Client: The target is a GYD domain-containing protein from Alphaproteobacteria: MYATSADWSFDSKPDFPDLDNFIANLKAAGAINWHYVMTSETTARTMIVWPDKETAHKALSMVRDDAEATTAQKITSTCEGEIVAGF

The starting binder is a nanobody: QLQLVESGGGLVQPGGSLRLSCEASGFTISDNDLYWYRQAPGKQRELVAFIDDKGKIRYADSVKGRFTISRDNAKNTVYLQMNSLRPEDTAIYYCVTLIEEDDEYKYYWGKGTPVTVSS

The two are predicted to dock like this:
């Protein structure tokens, strides 16, 4: 399994739109798990678990573009890798 | 030049059926991932159905059991059979492909075909 993560910033405290569609799109793209964490009033961190690297890389640009378009947030850093342990 | 042209949209009553077609040119559909997306006015776009180059298929939970994606490689065409249509399925439907270029994946969108489900 493979994980992708991004840190995000907002110009001002966000008022999140309906996330159900975004969650549905992630599931349809093959994501196994998704966590969206507000790390301050204007910053966030996401982590997505994917079945493999190819599935993640095919979906990521669309997923990140949708997030930027929906909430006017910007990526400040990313990381990714193979999952070596978890439950 | 890469092109995707959707057709088959229209007005249909709830419970009815439509078949959307997407004719591709400039690439071979059997070598690429094909998607159906939809977008209603004022809503975010929604991934509806997906078929990859190996024939693996996924559906959004909202359409599972009602919609079927398929392809005809000889016609370079992908289809979306939509059954048991509901007013909530009203949207512009887009055919989308994913092309790997310069070690990045890029999405290419058709113009869309409108579907209206109304009494």
């Amino acid at each position: 399994m493979y994980a992708t993560s991004a840190d995000w910033s907002f110009d001002s405290k966000p008022d999140f739109p309906d996330l159900d569609n975004f969650i549905a799109n992630l599931k349809a793209a093959g994501a196994i798990n998704w966590h969206y964490v507000m790390t301050s009033e204007t910053t966030a961190r996401t982590m997505i678990v994917w079945p493999d690297k190819e599935t993640a890389h095919k979906a990521l640009s669309m997923v990140r573009d949708d997030a930027e378009a929906t909430t006017a947030q910007k990526i400040t850093s990313t990381c990714e890798g193979e999952i070596v342990a978890g439950f | 030049q890469l092109q995707l042209v959707e057709s088959g949209g229209g007005l249909v009553q709830p419970g009815g059926s439509l078949r959307l077609s997407c004719e591709a040119s400039g690439f071979t559909i059997s070598d690429n991932d094909l998607y159906w997306y939809r977008q209603a006015p004022g809503k975010q776009r929604e991934l509806v159905a997906f078929i990859d180059d190996k024939g693996k298929i996924r559906y959004a939970d909202s359409v599972k059991g009602r919609f079927t994606i398929s392809r005809d490689n000889a016609k370079n065409t992908v289809y979306l059979q939509m059954n048991s249509l509901r007013p909530e399925d009203t949207a512009i439907y887009y055919c989308v492909t994913l092309i790997e270029e310069d070690d990045e994946y890029k999405y290419y969108w058709g113009k869309g075909t409108p579907v209206t489900v109304s009494s």

Where do they meet?

Consultant: On a mostly helical surface. Target K58 lies against binder D33, L98 and Y105, and target M62 against binder Y37, Y107 and W109. Binder framework residues R45 and L47 hydrogen-bond through their backbones to target N25. Numbering is sequential along each chain, with no antibody scheme. All structures and changes in binding here are computed predictions, not measurements.

Client: What does the replacement L98Y do to the binder?

Consultant: L98, in CDR3, rests against target K58. The variant ranks worse, so the start remains the incumbent, our best design so far. No reliable pose emerges, but the ring may be too bulky for this spot.

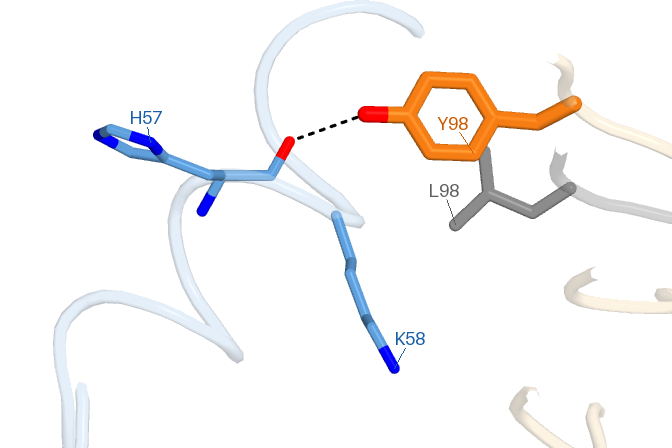
L98Y near target H57 and K58, with the old side chain gray, the new one orange and target residues blue. Each close-up shows one of several predicted models, with close polar atoms joined by dashes; only those that persist from model to model count as bonds in the text.

Client: And Y107R, also in CDR3?

Consultant: Y107 contacts target M62 and hydrogen-bonds to the backbone of target K58. Computed binding goes up, and this variant becomes the incumbent. Arginine keeps the M62 contact and forms a salt bridge with target D65, probably suiting a spot where nonpolar and acidic surface meet. Elsewhere, binder L47 reaches target M62, and binder D53 pairs with target K58 while nearing the like charge of target E54.

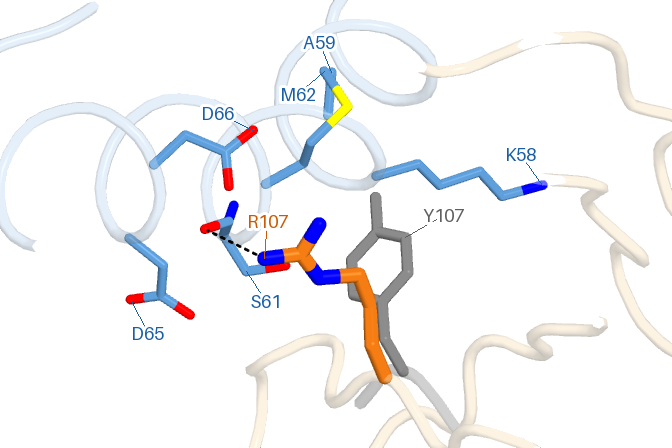
Y107R with target K58, M62, D65 and D66.

Client: What about D52T?

Consultant: D52, in CDR2, only grazes target K58. The replacement is predicted to be neutral and is not kept. Threonine makes no consistent contact, suggesting that the original touch matters little.

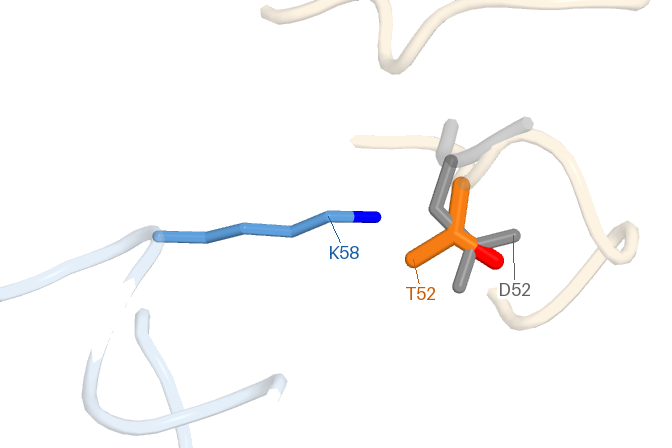
D52T beside target K58.

Client: How does L98K fare?

Consultant: It replaces the leucine lying against target K58. Computed binding goes down sharply. The binder cannot be placed with confidence; plausibly, the new lysine sacrifices nonpolar packing and repels the target's lysine.

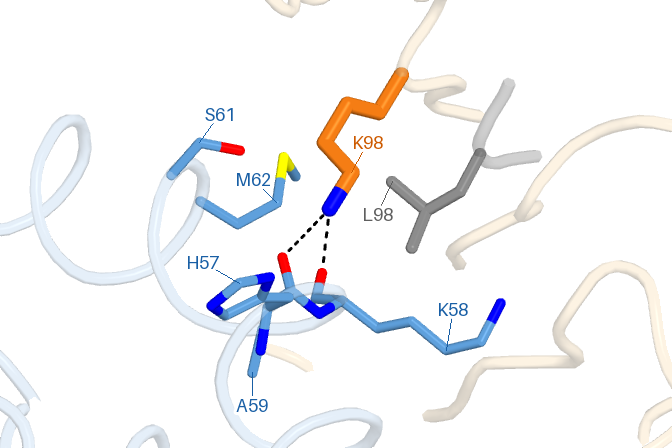
L98K with target H57, K58 and M62.

Client: What happens with Y35D+F50W+Y105T?

Consultant: Y35 in CDR1 brushes target K58, F50 in CDR2 skims target A28 and A29, and Y105 in CDR3 leans on target H57 and K58. This variant is far less likely to bind, by the model. It has no dependable pose. Losing the Y105 ring could contribute, but the three effects cannot be separated.

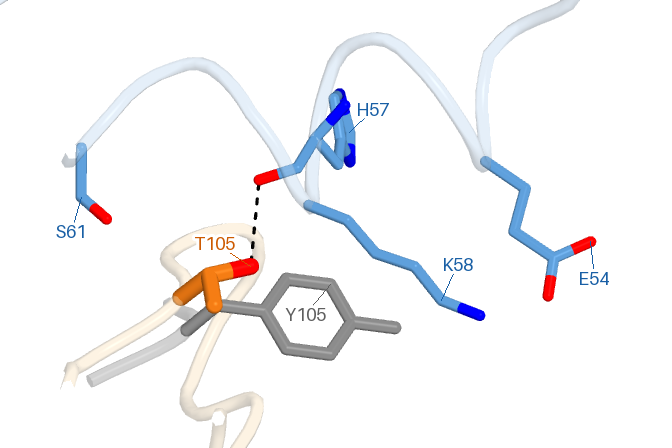
Y105T near target E54, H57, K58 and S61.

Client: And D53E+L98F+R107H?

Consultant: D53 in CDR2 forms a salt bridge with target K58, which L98 also touches, while R107 engages target M62 and D65. The combination ranks far worse. Binder E53 keeps the same charged neighbours, F98 contacts target M62 instead of K58, and H107 retains M62 but loses the salt bridge. Binder W109 gains M62 as L47 loses it, and Y105 leaves target K58. The lost bridge and thinner packing around K58 are plausible causes, though no replacement is isolated.

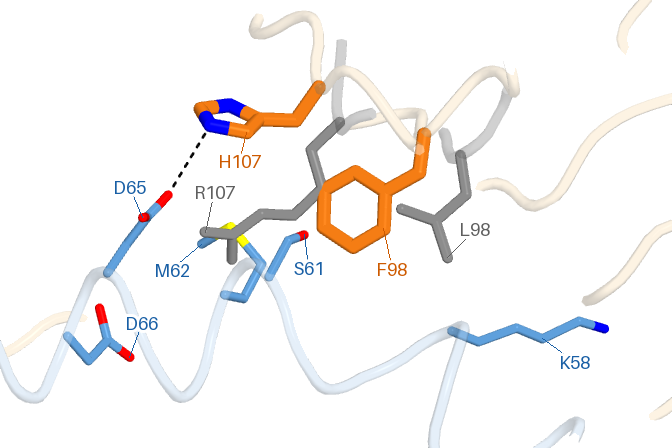
R107H and L98F with target K58, M62 and D65.

Client: What does L34M do?

Consultant: L34, in CDR1, has no regular contact with the target. Computed binding is about unchanged, and the incumbent stays. Methionine makes no regular contact either, and one hydrophobic residue probably just stands in for another.

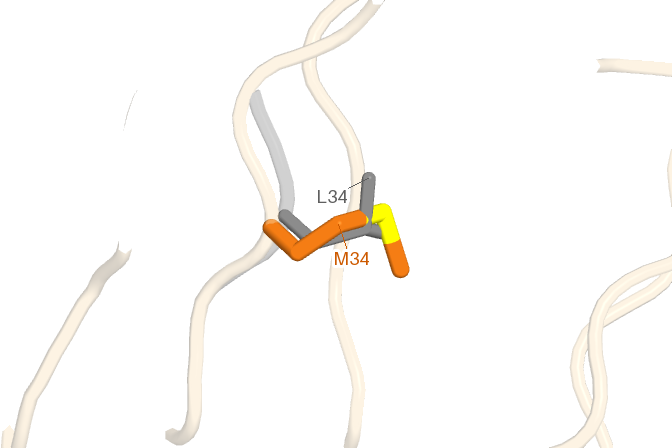
L34M, with no target residue near enough to draw.

Client: How about K54W?

Consultant: Binder K54, in CDR2, forms a salt bridge with target E54. The variant is inferior by the score. Tryptophan finds no lasting partner, and binder Q44 loses a hydrogen bond to target N21. Removing the charge pair is the likely cost.

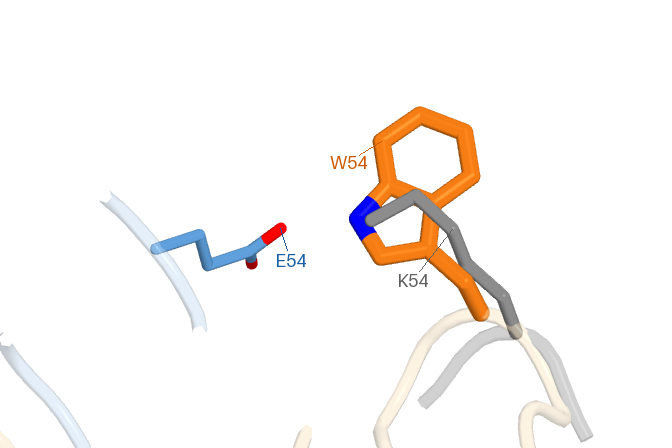
Binder K54W beside target E54.

Client: And E100L?

Consultant: E100 sits in CDR3 without consistently touching the target. The variant ranks about the same and is set aside. Leucine also finds no stable contact, which may explain the indifference, although binder L47 loses touch with target M62.

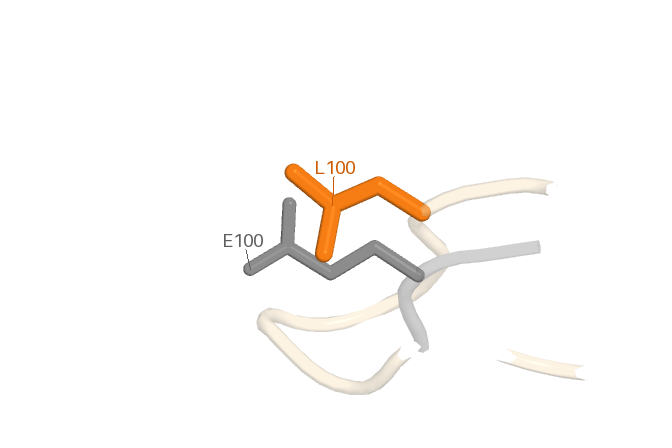
E100L, with no target residue within drawing range.

Client: What comes of L98R?

Consultant: Again the original leucine rests on target K58. The replacement is predicted to be strongly deleterious, and no trustworthy pose results. With tyrosine and lysine also losing, the position seems to prefer a modest aliphatic side chain, and positive charge beside K58 probably adds a penalty.

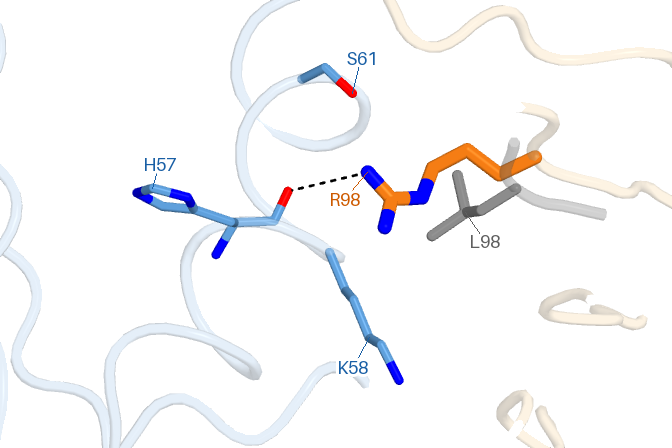
L98R near target H57, K58 and S61.

Client: What about F50L?

Consultant: F50 lightly touches target A28 and A29. The variant is level with the incumbent by the score and is not adopted. Leucine keeps that glancing contact, so the ring appears dispensable. Binder L47 again loses target M62.

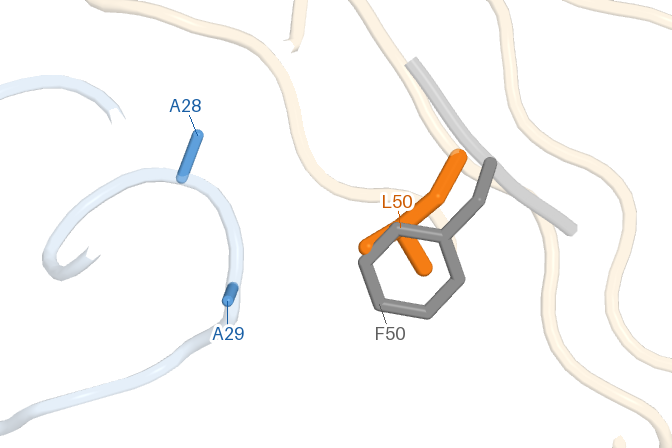
F50L beside target A28 and A29.

Client: How does Y105E do?

Consultant: The tyrosine lies against target H57 and K58. Computed binding goes down steeply, with no convincing pose. Although glutamate could in principle pair with lysine, it apparently cannot replace the ring's broad packing surface. Nearby target E54 might also repel it.

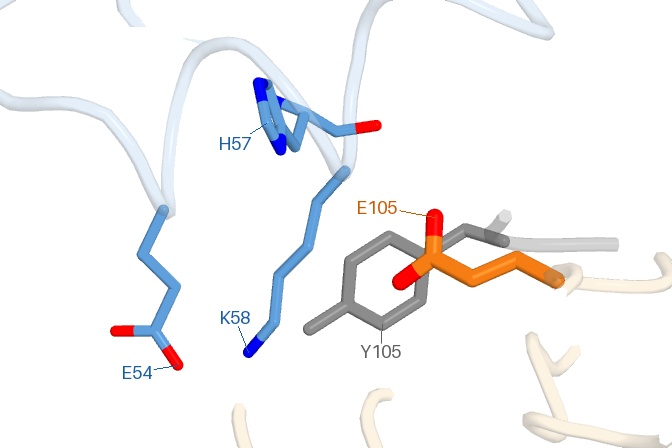
Y105E laid onto the earlier design's pose, with target E54, H57 and K58.

Client: And L34M+Y35H+E100L?

Consultant: L34 and E100 have no consistent target contacts, and Y35 just brushes target K58. The variant ranks better and becomes the incumbent, keeping Y107R. None of the new side chains steadily touches the target. However, binder R107 gains packing and hydrogen bonding with target S61, and its salt bridge is now with target D66. Binder Q44 reaches target D18, while binder Y37 loses target M62.

The benefit therefore looks indirect. L34M and E100L are each neutral alone, but no variant isolates Y35H, so either it or the combination could be responsible.

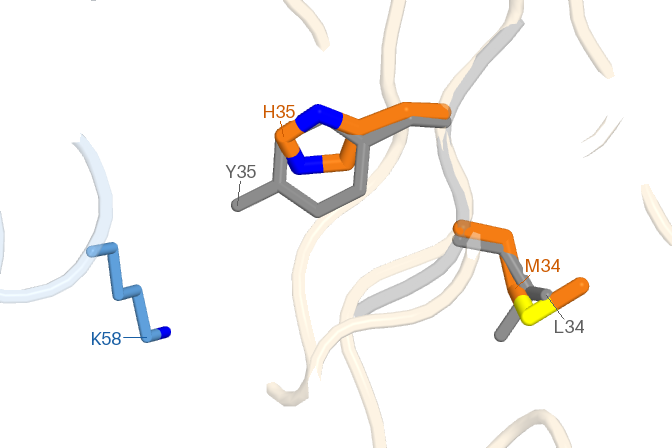
Y35H and L34M with target K58.

Client: What does D52Y do?

Consultant: D52 still only grazes target K58. The variant is less likely to bind, by the model. Tyrosine brushes target A29, T55 and K58, and binder F50 settles against A29. Meanwhile, binder K54 loses its salt bridge to target E54, and binder Q44 its hydrogen bond to target T70. Since the smaller threonine is tolerated, the ring's bulk may shift the fit.

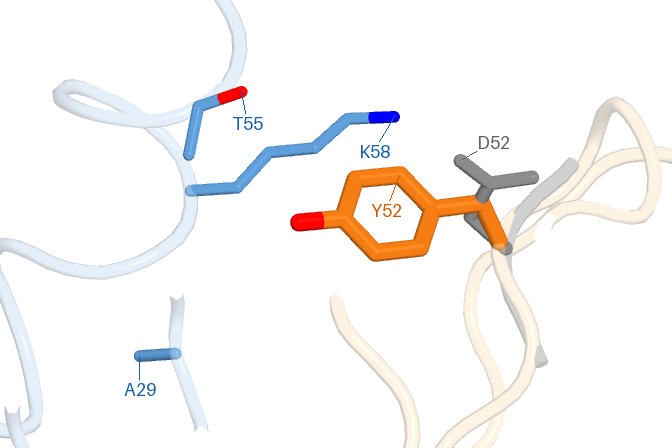
D52Y near target A29, T55 and K58.

Client: What happens with D33F+R58T+R107K?

Consultant: D33, in CDR1, lies against target K58 and pairs with its charge. Binder R58, in CDR2, touches target G30, and R107 engages target S61, M62 and D66. The variant is far inferior by the score and cannot be reliably positioned. Phenylalanine cannot make D33's salt bridge, and lysine offers less hydrogen bonding than arginine, but each replacement's share is unknown.

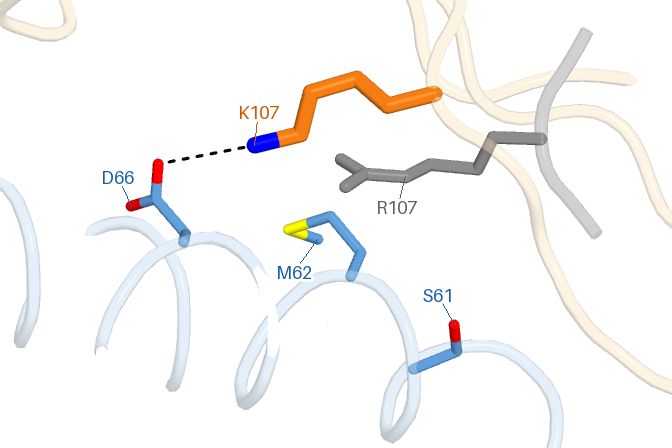
R107K with target S61, M62 and D66.

Client: And Y105D?

Consultant: Y105 still rests on target H57 and K58. The replacement is predicted to be highly deleterious, leaving no dependable pose. As with glutamate, the likely problem is lost ring packing, perhaps compounded by an acid near target E54.

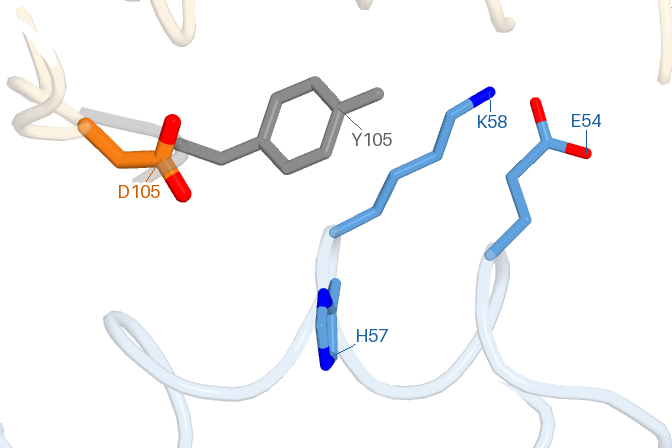
Y105D near target E54, H57 and K58.

Client: Which design is best overall?

Consultant: It carries L34M+Y35H+E100L+Y107R and ranks far better than the start, with a moderately confident predicted interface. Its sequence is: QLQLVESGGGLVQPGGSLRLSCEASGFTISDNDMHWYRQAPGKQRELVAFIDDKGKIRYADSVKGRFTISRDNAKNTVYLQMNSLRPEDTAIYYCVTLILEDDEYKRYWGKGTPVTVSS

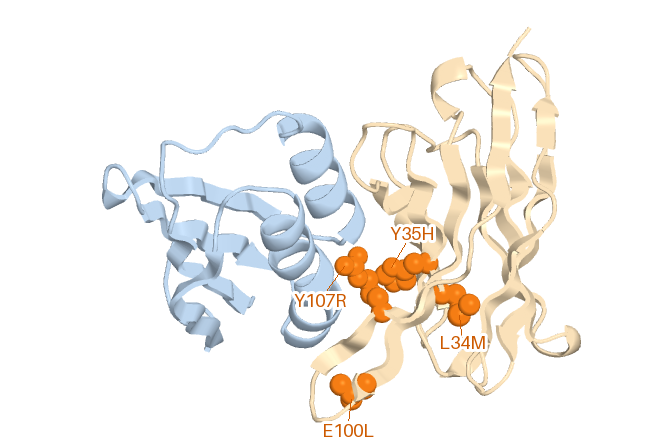
The whole final complex, with the target pale blue, the binder pale orange and side chains that differ from the start as orange spheres.

Client: So what does this target want from a binder?

Consultant: The predictions favor surrounding target K58 with acids at binder 33 and 53 for its charge, and with L98 and Y105 for packing. They favor arginine at binder 107, spanning target S61, M62 and a neighbouring aspartate, and lysine at binder 54 opposite target E54. The framework also carries contacts: binder Q44 meets target D18 and T70, while the backbones of R45 and L47 hold target N25. Binder M34, H35 and L100 are favored as a set, and positions 50 and 52 tolerate leucine and threonine respectively.

The predictions argue against positive charge or tyrosine at binder 98, acids in place of the ring at 105, and bulky aromatics at 52 or 54.